Side-chain swaps in a nanobody designed against an AdoMet activation domain

The target is a bacterial AdoMet activation domain-containing protein, possibly just one domain of it: MPAFFHHILDDFLTPAFLEEVRSKFHFSETHRMELRTVAKRMLPLMRKEAFWERKKYRMSGQCPAAESDCVSEIVVMSLGRGIDCLQETYEKRELLLSSYMVETLAGEILMRGYEAYRQYIENETGLYVAGYHFPGGEENFPLSMLPDLLKECSLQITCNDAFCMIPNKSVAFIAELTYHENVHCKSICFGCNNKDCPNRMRDENRQ

The starting nanobody, numbered sequentially like the target, is: EVQLVESGGGLVQAGGSLRLSCVASGIQEPPDVFAWYRQPPGNERDWVATIFEDHTKYADSVKGRFTVSRDNAKNTLYLQMNSLEPEDTATYYCWDIEDFIWGQGTLVTVSS

All structures and outcomes here come from computer prediction, not measurement, and real binding may differ.

Q: In the binder's CDR3, E98 lies against target K56 and forms a salt bridge with it. Does E98→F do anything to predicted binding?

A: Yes, it strengthens it, and this variant becomes the template. F98 stays against K56 and also reaches target V71, E73 and L177, while the backbone of binder I97 gains a hydrogen bond to target R54. Covering this partly hydrophobic strand surface with a ring is probably worth more than an exposed charge pair.

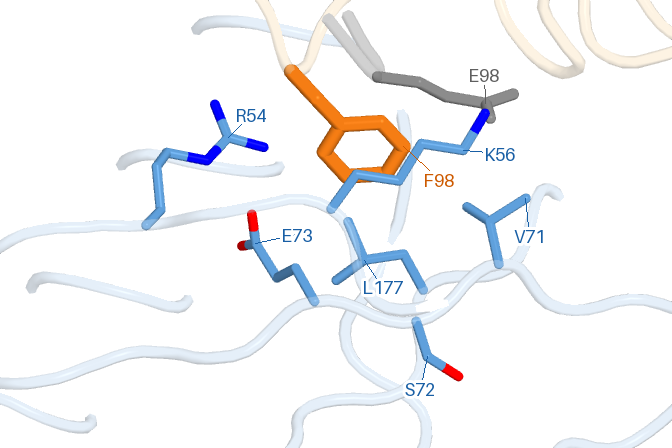
E98→F near target K56, V71, E73 and L177, with the old side chain gray (overlaid on the new pose), the new one orange and target residues blue. Each close-up shows one of several predicted models, with close polar atoms joined by dashes; only those that persist from model to model count as bonds in the text.

Q: Binder D32 in CDR1 touches target K56 and V71, T50 in CDR2 hydrogen-bonds to the target's T125 backbone, and F100 in CDR3 rests on target R54. Which way does predicted affinity move with D32→R + T50→V + F100→I?

A: Upward, so the template takes all three swaps. R32 keeps the V71 contact and hydrogen-bonds to the target backbone at S68 and C70. V50 sits against target G126 and L127, and I100 makes no lasting contact. Arginine's reach to the loop backbone may help, but no swap can be credited alone.

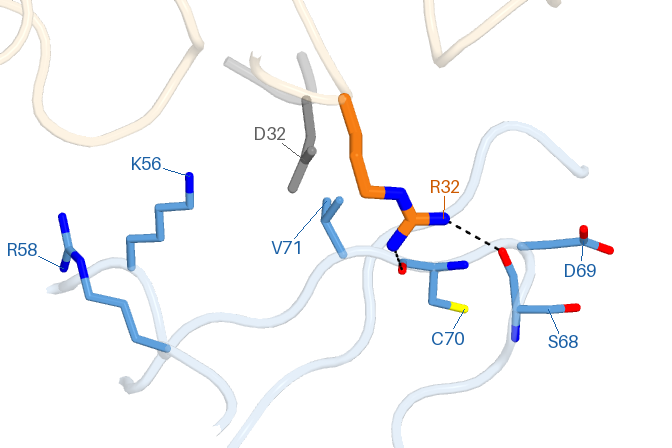
D32→R near target K56, S68, C70 and V71.

Q: In CDR2, binder E53 has no steady partner and K57 hydrogen-bonds to target G126 and Y128. Binder I97 touches target T125 and bonds to R54. Is E53→L + K57→R + I97→Y worth pursuing for binding?

A: No, it is predicted to bind much worse. L53 grazes target S68, R57 adds a salt bridge with E122, and Y97 hydrogen-bonds to R54 and E73. However, binder R32, V50 and F98 lose their respective contacts with target V71, L127 and E73. The new bonds may come at the expense of the neighbors' fit.

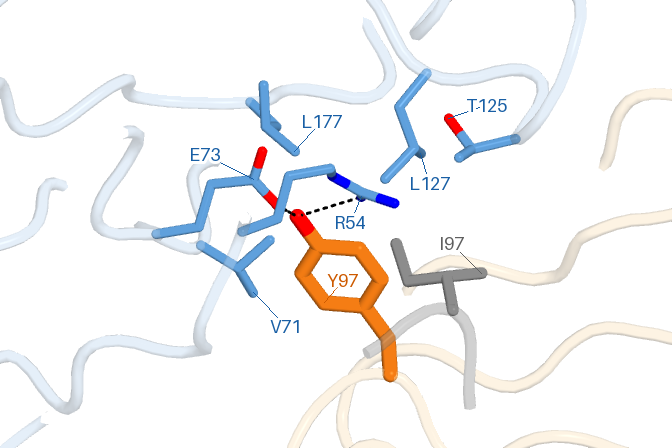
I97→Y near target R54, V71, E73 and L177.

Q: Binder E29 and P31 in CDR1 have no regular contacts, while I97 meets target R54 and T125. Does E29→D + P31→D + I97→Y change modelled binding?

A: Yes, it weakens it greatly. The binder cannot be placed reliably, so there are no new contacts to interpret. Tyrosine at 97, shared with the previous trial, is a suspect.

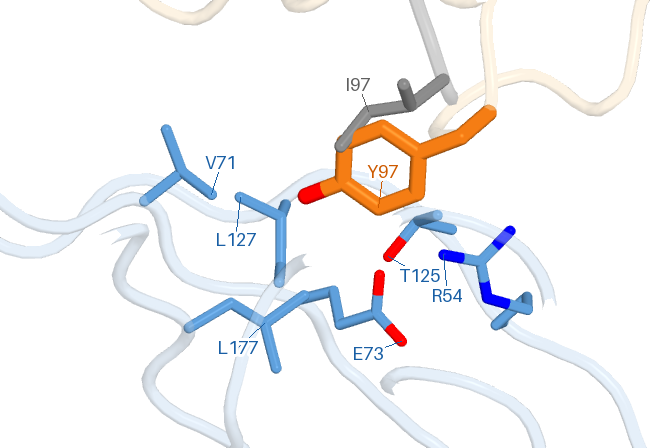
I97→Y near target R54, E73, T125 and L127.

Q: Binder P31 has no steady contact, H55 in CDR2 leans on and hydrogen-bonds to target Y179, and K57 bonds to target G126 and Y128. Where does expected affinity go with P31→L + H55→G + K57→R?

A: Sharply downward, with no dependable binding position. Glycine removes the ring that met Y179 and makes the backbone more flexible. That is a plausible cause, though the other swaps may contribute.

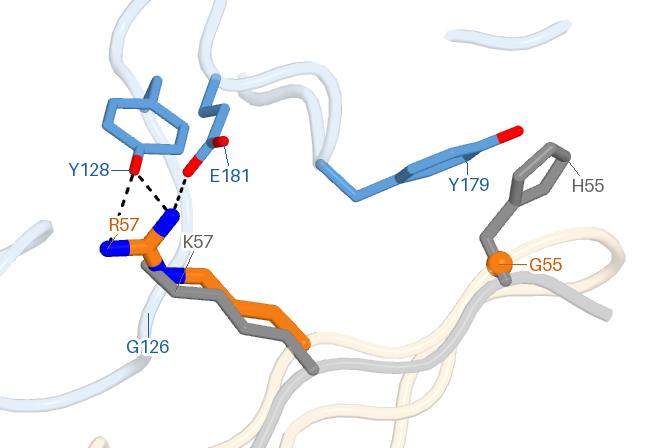
K57→R and H55→G near target G126, Y128, Y179 and E181.

Q: Binder R32 bonds to the target's S68 and C70 backbone, K57 to target G126 and Y128, and I97 meets target R54 and T125. Is R32→K + K57→L + I97→V a promising variant?

A: No, its predicted binding is far poorer and its placement uncertain. Lysine offers fewer hydrogen-bond donors than arginine, leucine's side chain offers none, and valine covers less surface than isoleucine. Any of these losses could matter.

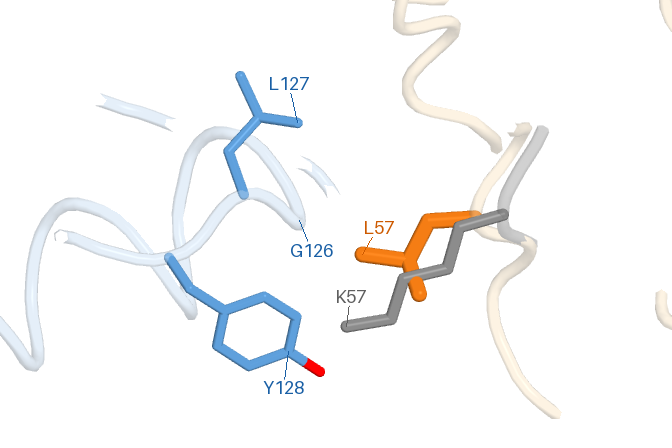
K57→L near target G126, L127 and Y128, with the variant overlaid on the earlier pose.

Q: Binder F52 in CDR2 nestles among target D69, C70, V71, L127 and Y179. Binder K57 meets target G126 and Y128, and I97 meets R54 and T125. Does F52→N + K57→Y + I97→V affect computed binding?

A: Yes, it weakens it severely. The binder docks differently, with N52 bonding to target C85 and E88, Y57 against R81 and C85, and V97 against R41. Small, polar asparagine probably suits the original, largely hydrophobic patch poorly, although it is not tested alone.

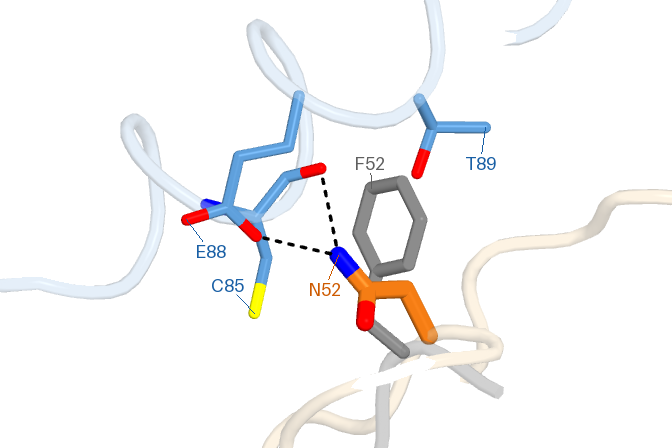
F52→N near target C85, E88 and T89, with the old binder overlaid on the new pose.

Q: Binder E29 and P31 still lack steady partners, and V50 rests against target G126 and L127. In which direction does E29→D + P31→D + V50→T move predicted affinity?

A: Upward, and this becomes the template. D31 forms a salt bridge with target K56, the restored T50 hydrogen-bonds to the T125 backbone again, and D29 stays free. Binder K57 trades its bond to target Y128 for one to the Y179 backbone. The new charge pair and threonine's hydroxyl may both help. These same aspartates accompanied I97→Y earlier, adding to the suspicion of that tyrosine.

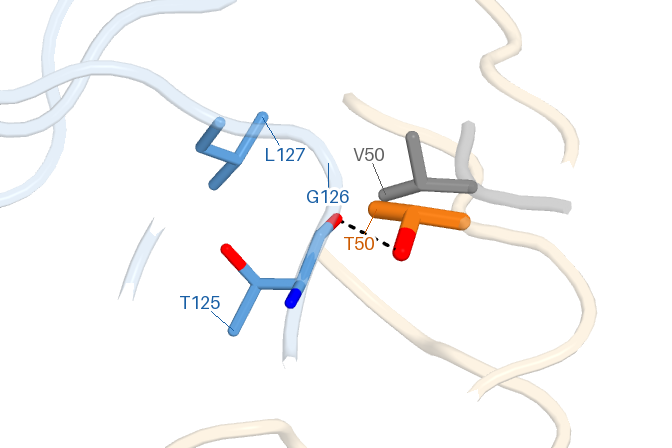
V50→T near target T125, G126 and L127.

Q: Binder K57 now meets target G126, Y179 and E181, E53 remains free, and I97 still meets target R54 and T125. Is E53→L + K57→R + I97→Y worth pursuing on this template?

A: No, it is expected to bind far worse, and the binder shifts. Y97 contacts target R54, E73, I121, T125 and L177, R57 leaves Y179 and E181 for E122, L127 and Y128, and L53 brushes S68 and Y179. Binder R32 loses its hold on target S68, C70 and V71. Making room for the larger side chains may pull CDR1 away.

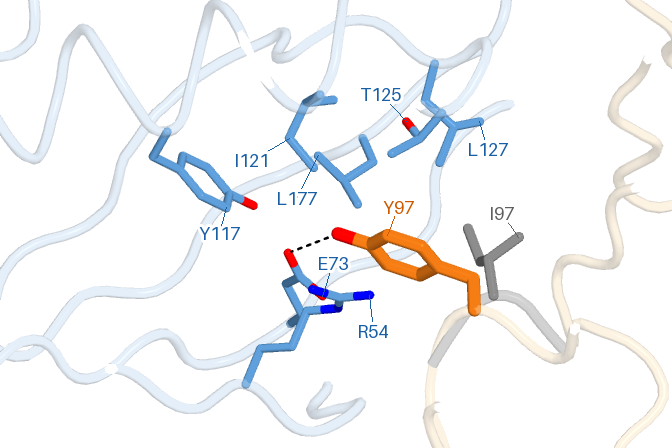
I97→Y near target R54, E73, I121, T125 and L177.

Q: Binder F52 lies against target C70, V71, L127 and Y179, K57 pairs with target E181, and I97 touches target T125. Does F52→L + K57→R + I97→Y do anything to predicted binding?

A: Yes, it weakens it greatly, leaving no trustworthy arrangement of the complex. Lost surface at 52 and added bulk at 57 and 97 are all possible causes.

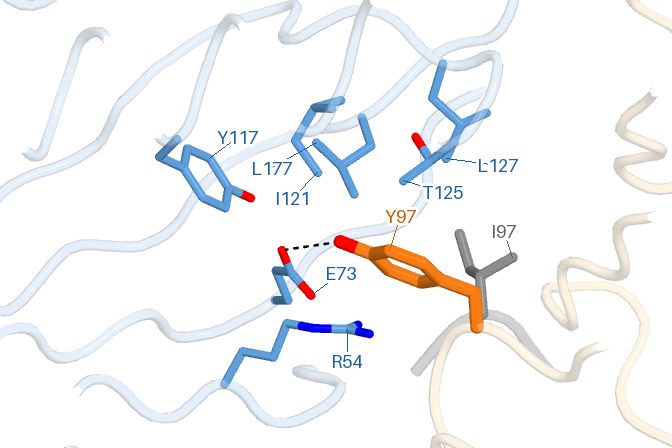
I97→Y near target R54, E73, T125 and L177.

Q: Binder I97 rests against T125 in a target helix, and its backbone bonds to R54 in a target strand. Which way does modelled affinity move with I97→Y alone?

A: Steeply downward, and the binder has no reliable placement. This swap is sufficient to do the damage, which may explain much of the loss in the other variants carrying it. Tyrosine is probably the wrong size or shape for this spot, even though it can form extra bonds there.

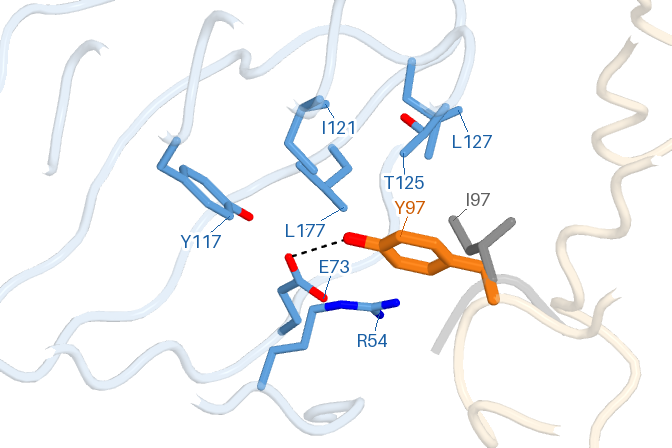
I97→Y near target R54, I121, T125 and L127.

Q: Binder I100 in CDR3 makes no lasting contact with the target. Is I100→N worth pursuing for binding?

A: No, predicted binding is much worse, and the model cannot settle on a docking position. Target contacts do not explain this. A hydrophobic residue here might support the shape of CDR3, but that is conjecture.

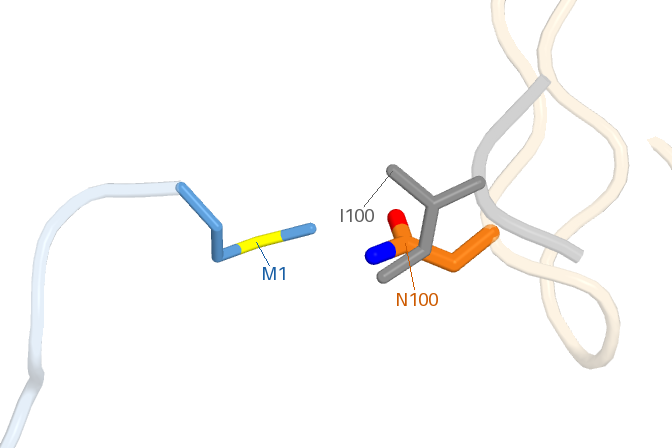
I100→N with target M1.

Q: Binder R32 holds the target's S68 and C70 backbone, F52 touches target C70, V71, L127 and Y179, and F98 covers target K56, V71 and E73. Does R32→K + F52→L + F98→R alter expected binding?

A: Yes, it weakens it greatly. K32 has no steady contact, and L52 no longer reaches C70. R98 keeps the ring's neighbors and bonds to the target backbone at K56 and S72, but brings positive charge close to K56. That lysine pairs with binder D29 and D96 in place of D31. Charge repulsion and a looser hold on the target loop may both contribute.

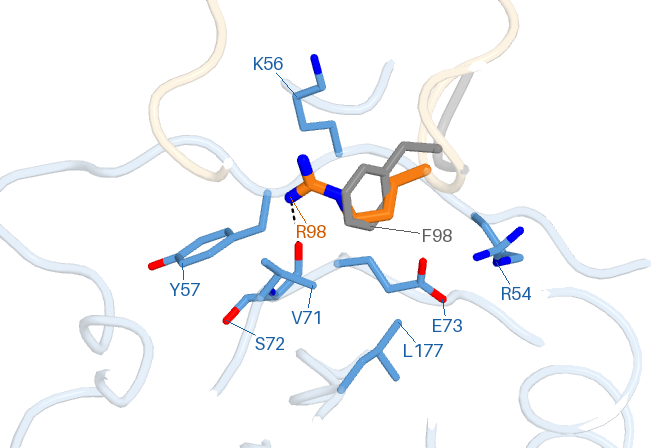
F98→R near target K56, V71, S72 and E73.

Q: Binder F52 spans target C70, V71, L127 and Y179. Where does predicted affinity go with F52→L alone?

A: Far downward. L52 retains only L127, and binder R32 loses its bonds to target S68 and C70. New salt bridges, from binder D29 to target K56 and from D31 to R58, do not compensate. Hydrophobicity alone seems insufficient: the broad ring probably fills this patch and steadies the neighboring contacts.

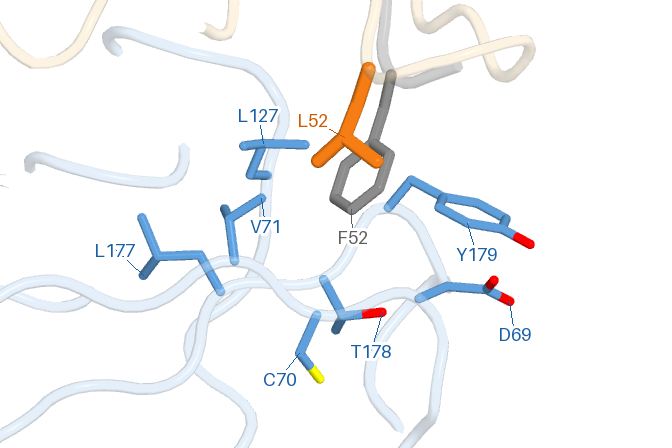
F52→L near target C70, V71, L127 and Y179.

Q: Binder T50 bonds to the target's T125 backbone, K57 to target Y179 and E181, and F98 lies over target K56, V71 and E73. Is T50→H + K57→I + F98→I a variant to pursue?

A: No, it is computed to bind much worse, with no credible placement. Histidine may crowd position 50, isoleucine cannot form the salt bridge at 57, and 98 loses its ring. These effects cannot be separated.

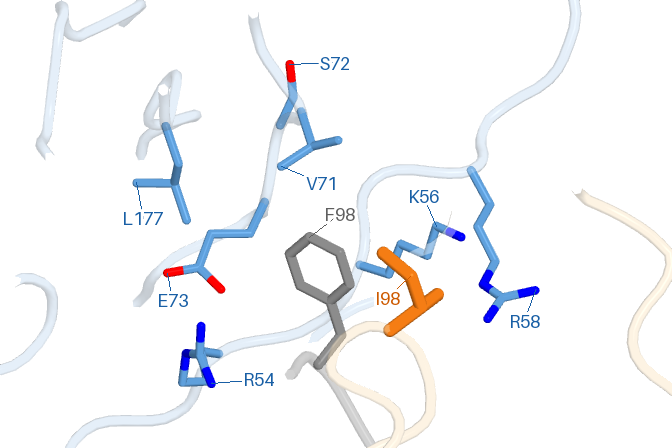
F98→I near target K56, V71 and E73, with the variant overlaid on the earlier pose.

The best design is the template from the eighth trial, carrying E29→D + P31→D + D32→R + E98→F + F100→I, with T50 restored. It is predicted to bind far better than the starting nanobody, with moderate confidence in the interface. Its sequence is: EVQLVESGGGLVQAGGSLRLSCVASGIQDPDRVFAWYRQPPGNERDWVATIFEDHTKYADSVKGRFTVSRDNAKNTLYLQMNSLEPEDTATYYCWDIFDIIWGQGTLVTVSS

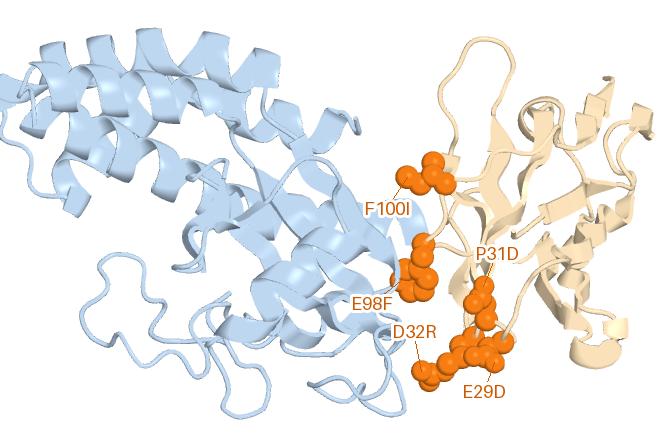
The final complex, with the target pale blue, the binder pale orange and side chains that differ from the start as orange spheres.

The predictions favor phenylalanine at binder positions 52 and 98, on the target surfaces around V71, and isoleucine at 97 against target T125. These preferences have the clearest support, from single swaps. Combined swaps suggest an acid at 31 for target K56, arginine at 32 for the S68 and C70 backbone, and a small residue at 50, plausibly threonine, for the T125 backbone. Binder H55 and K57, facing target Y179 and E181, appear worth keeping, though neither is changed alone. Binder V33 on target V71, and framework Y37 and W47 along target E124 to G126, complete the interface but are untested.

The predictions argue against tyrosine at 97, leucine at 52, asparagine at 100 and, less certainly, positive charge at 98 beside target K56. Extra hydrogen bonds and salt bridges do not appear to repay disturbing the surrounding fit.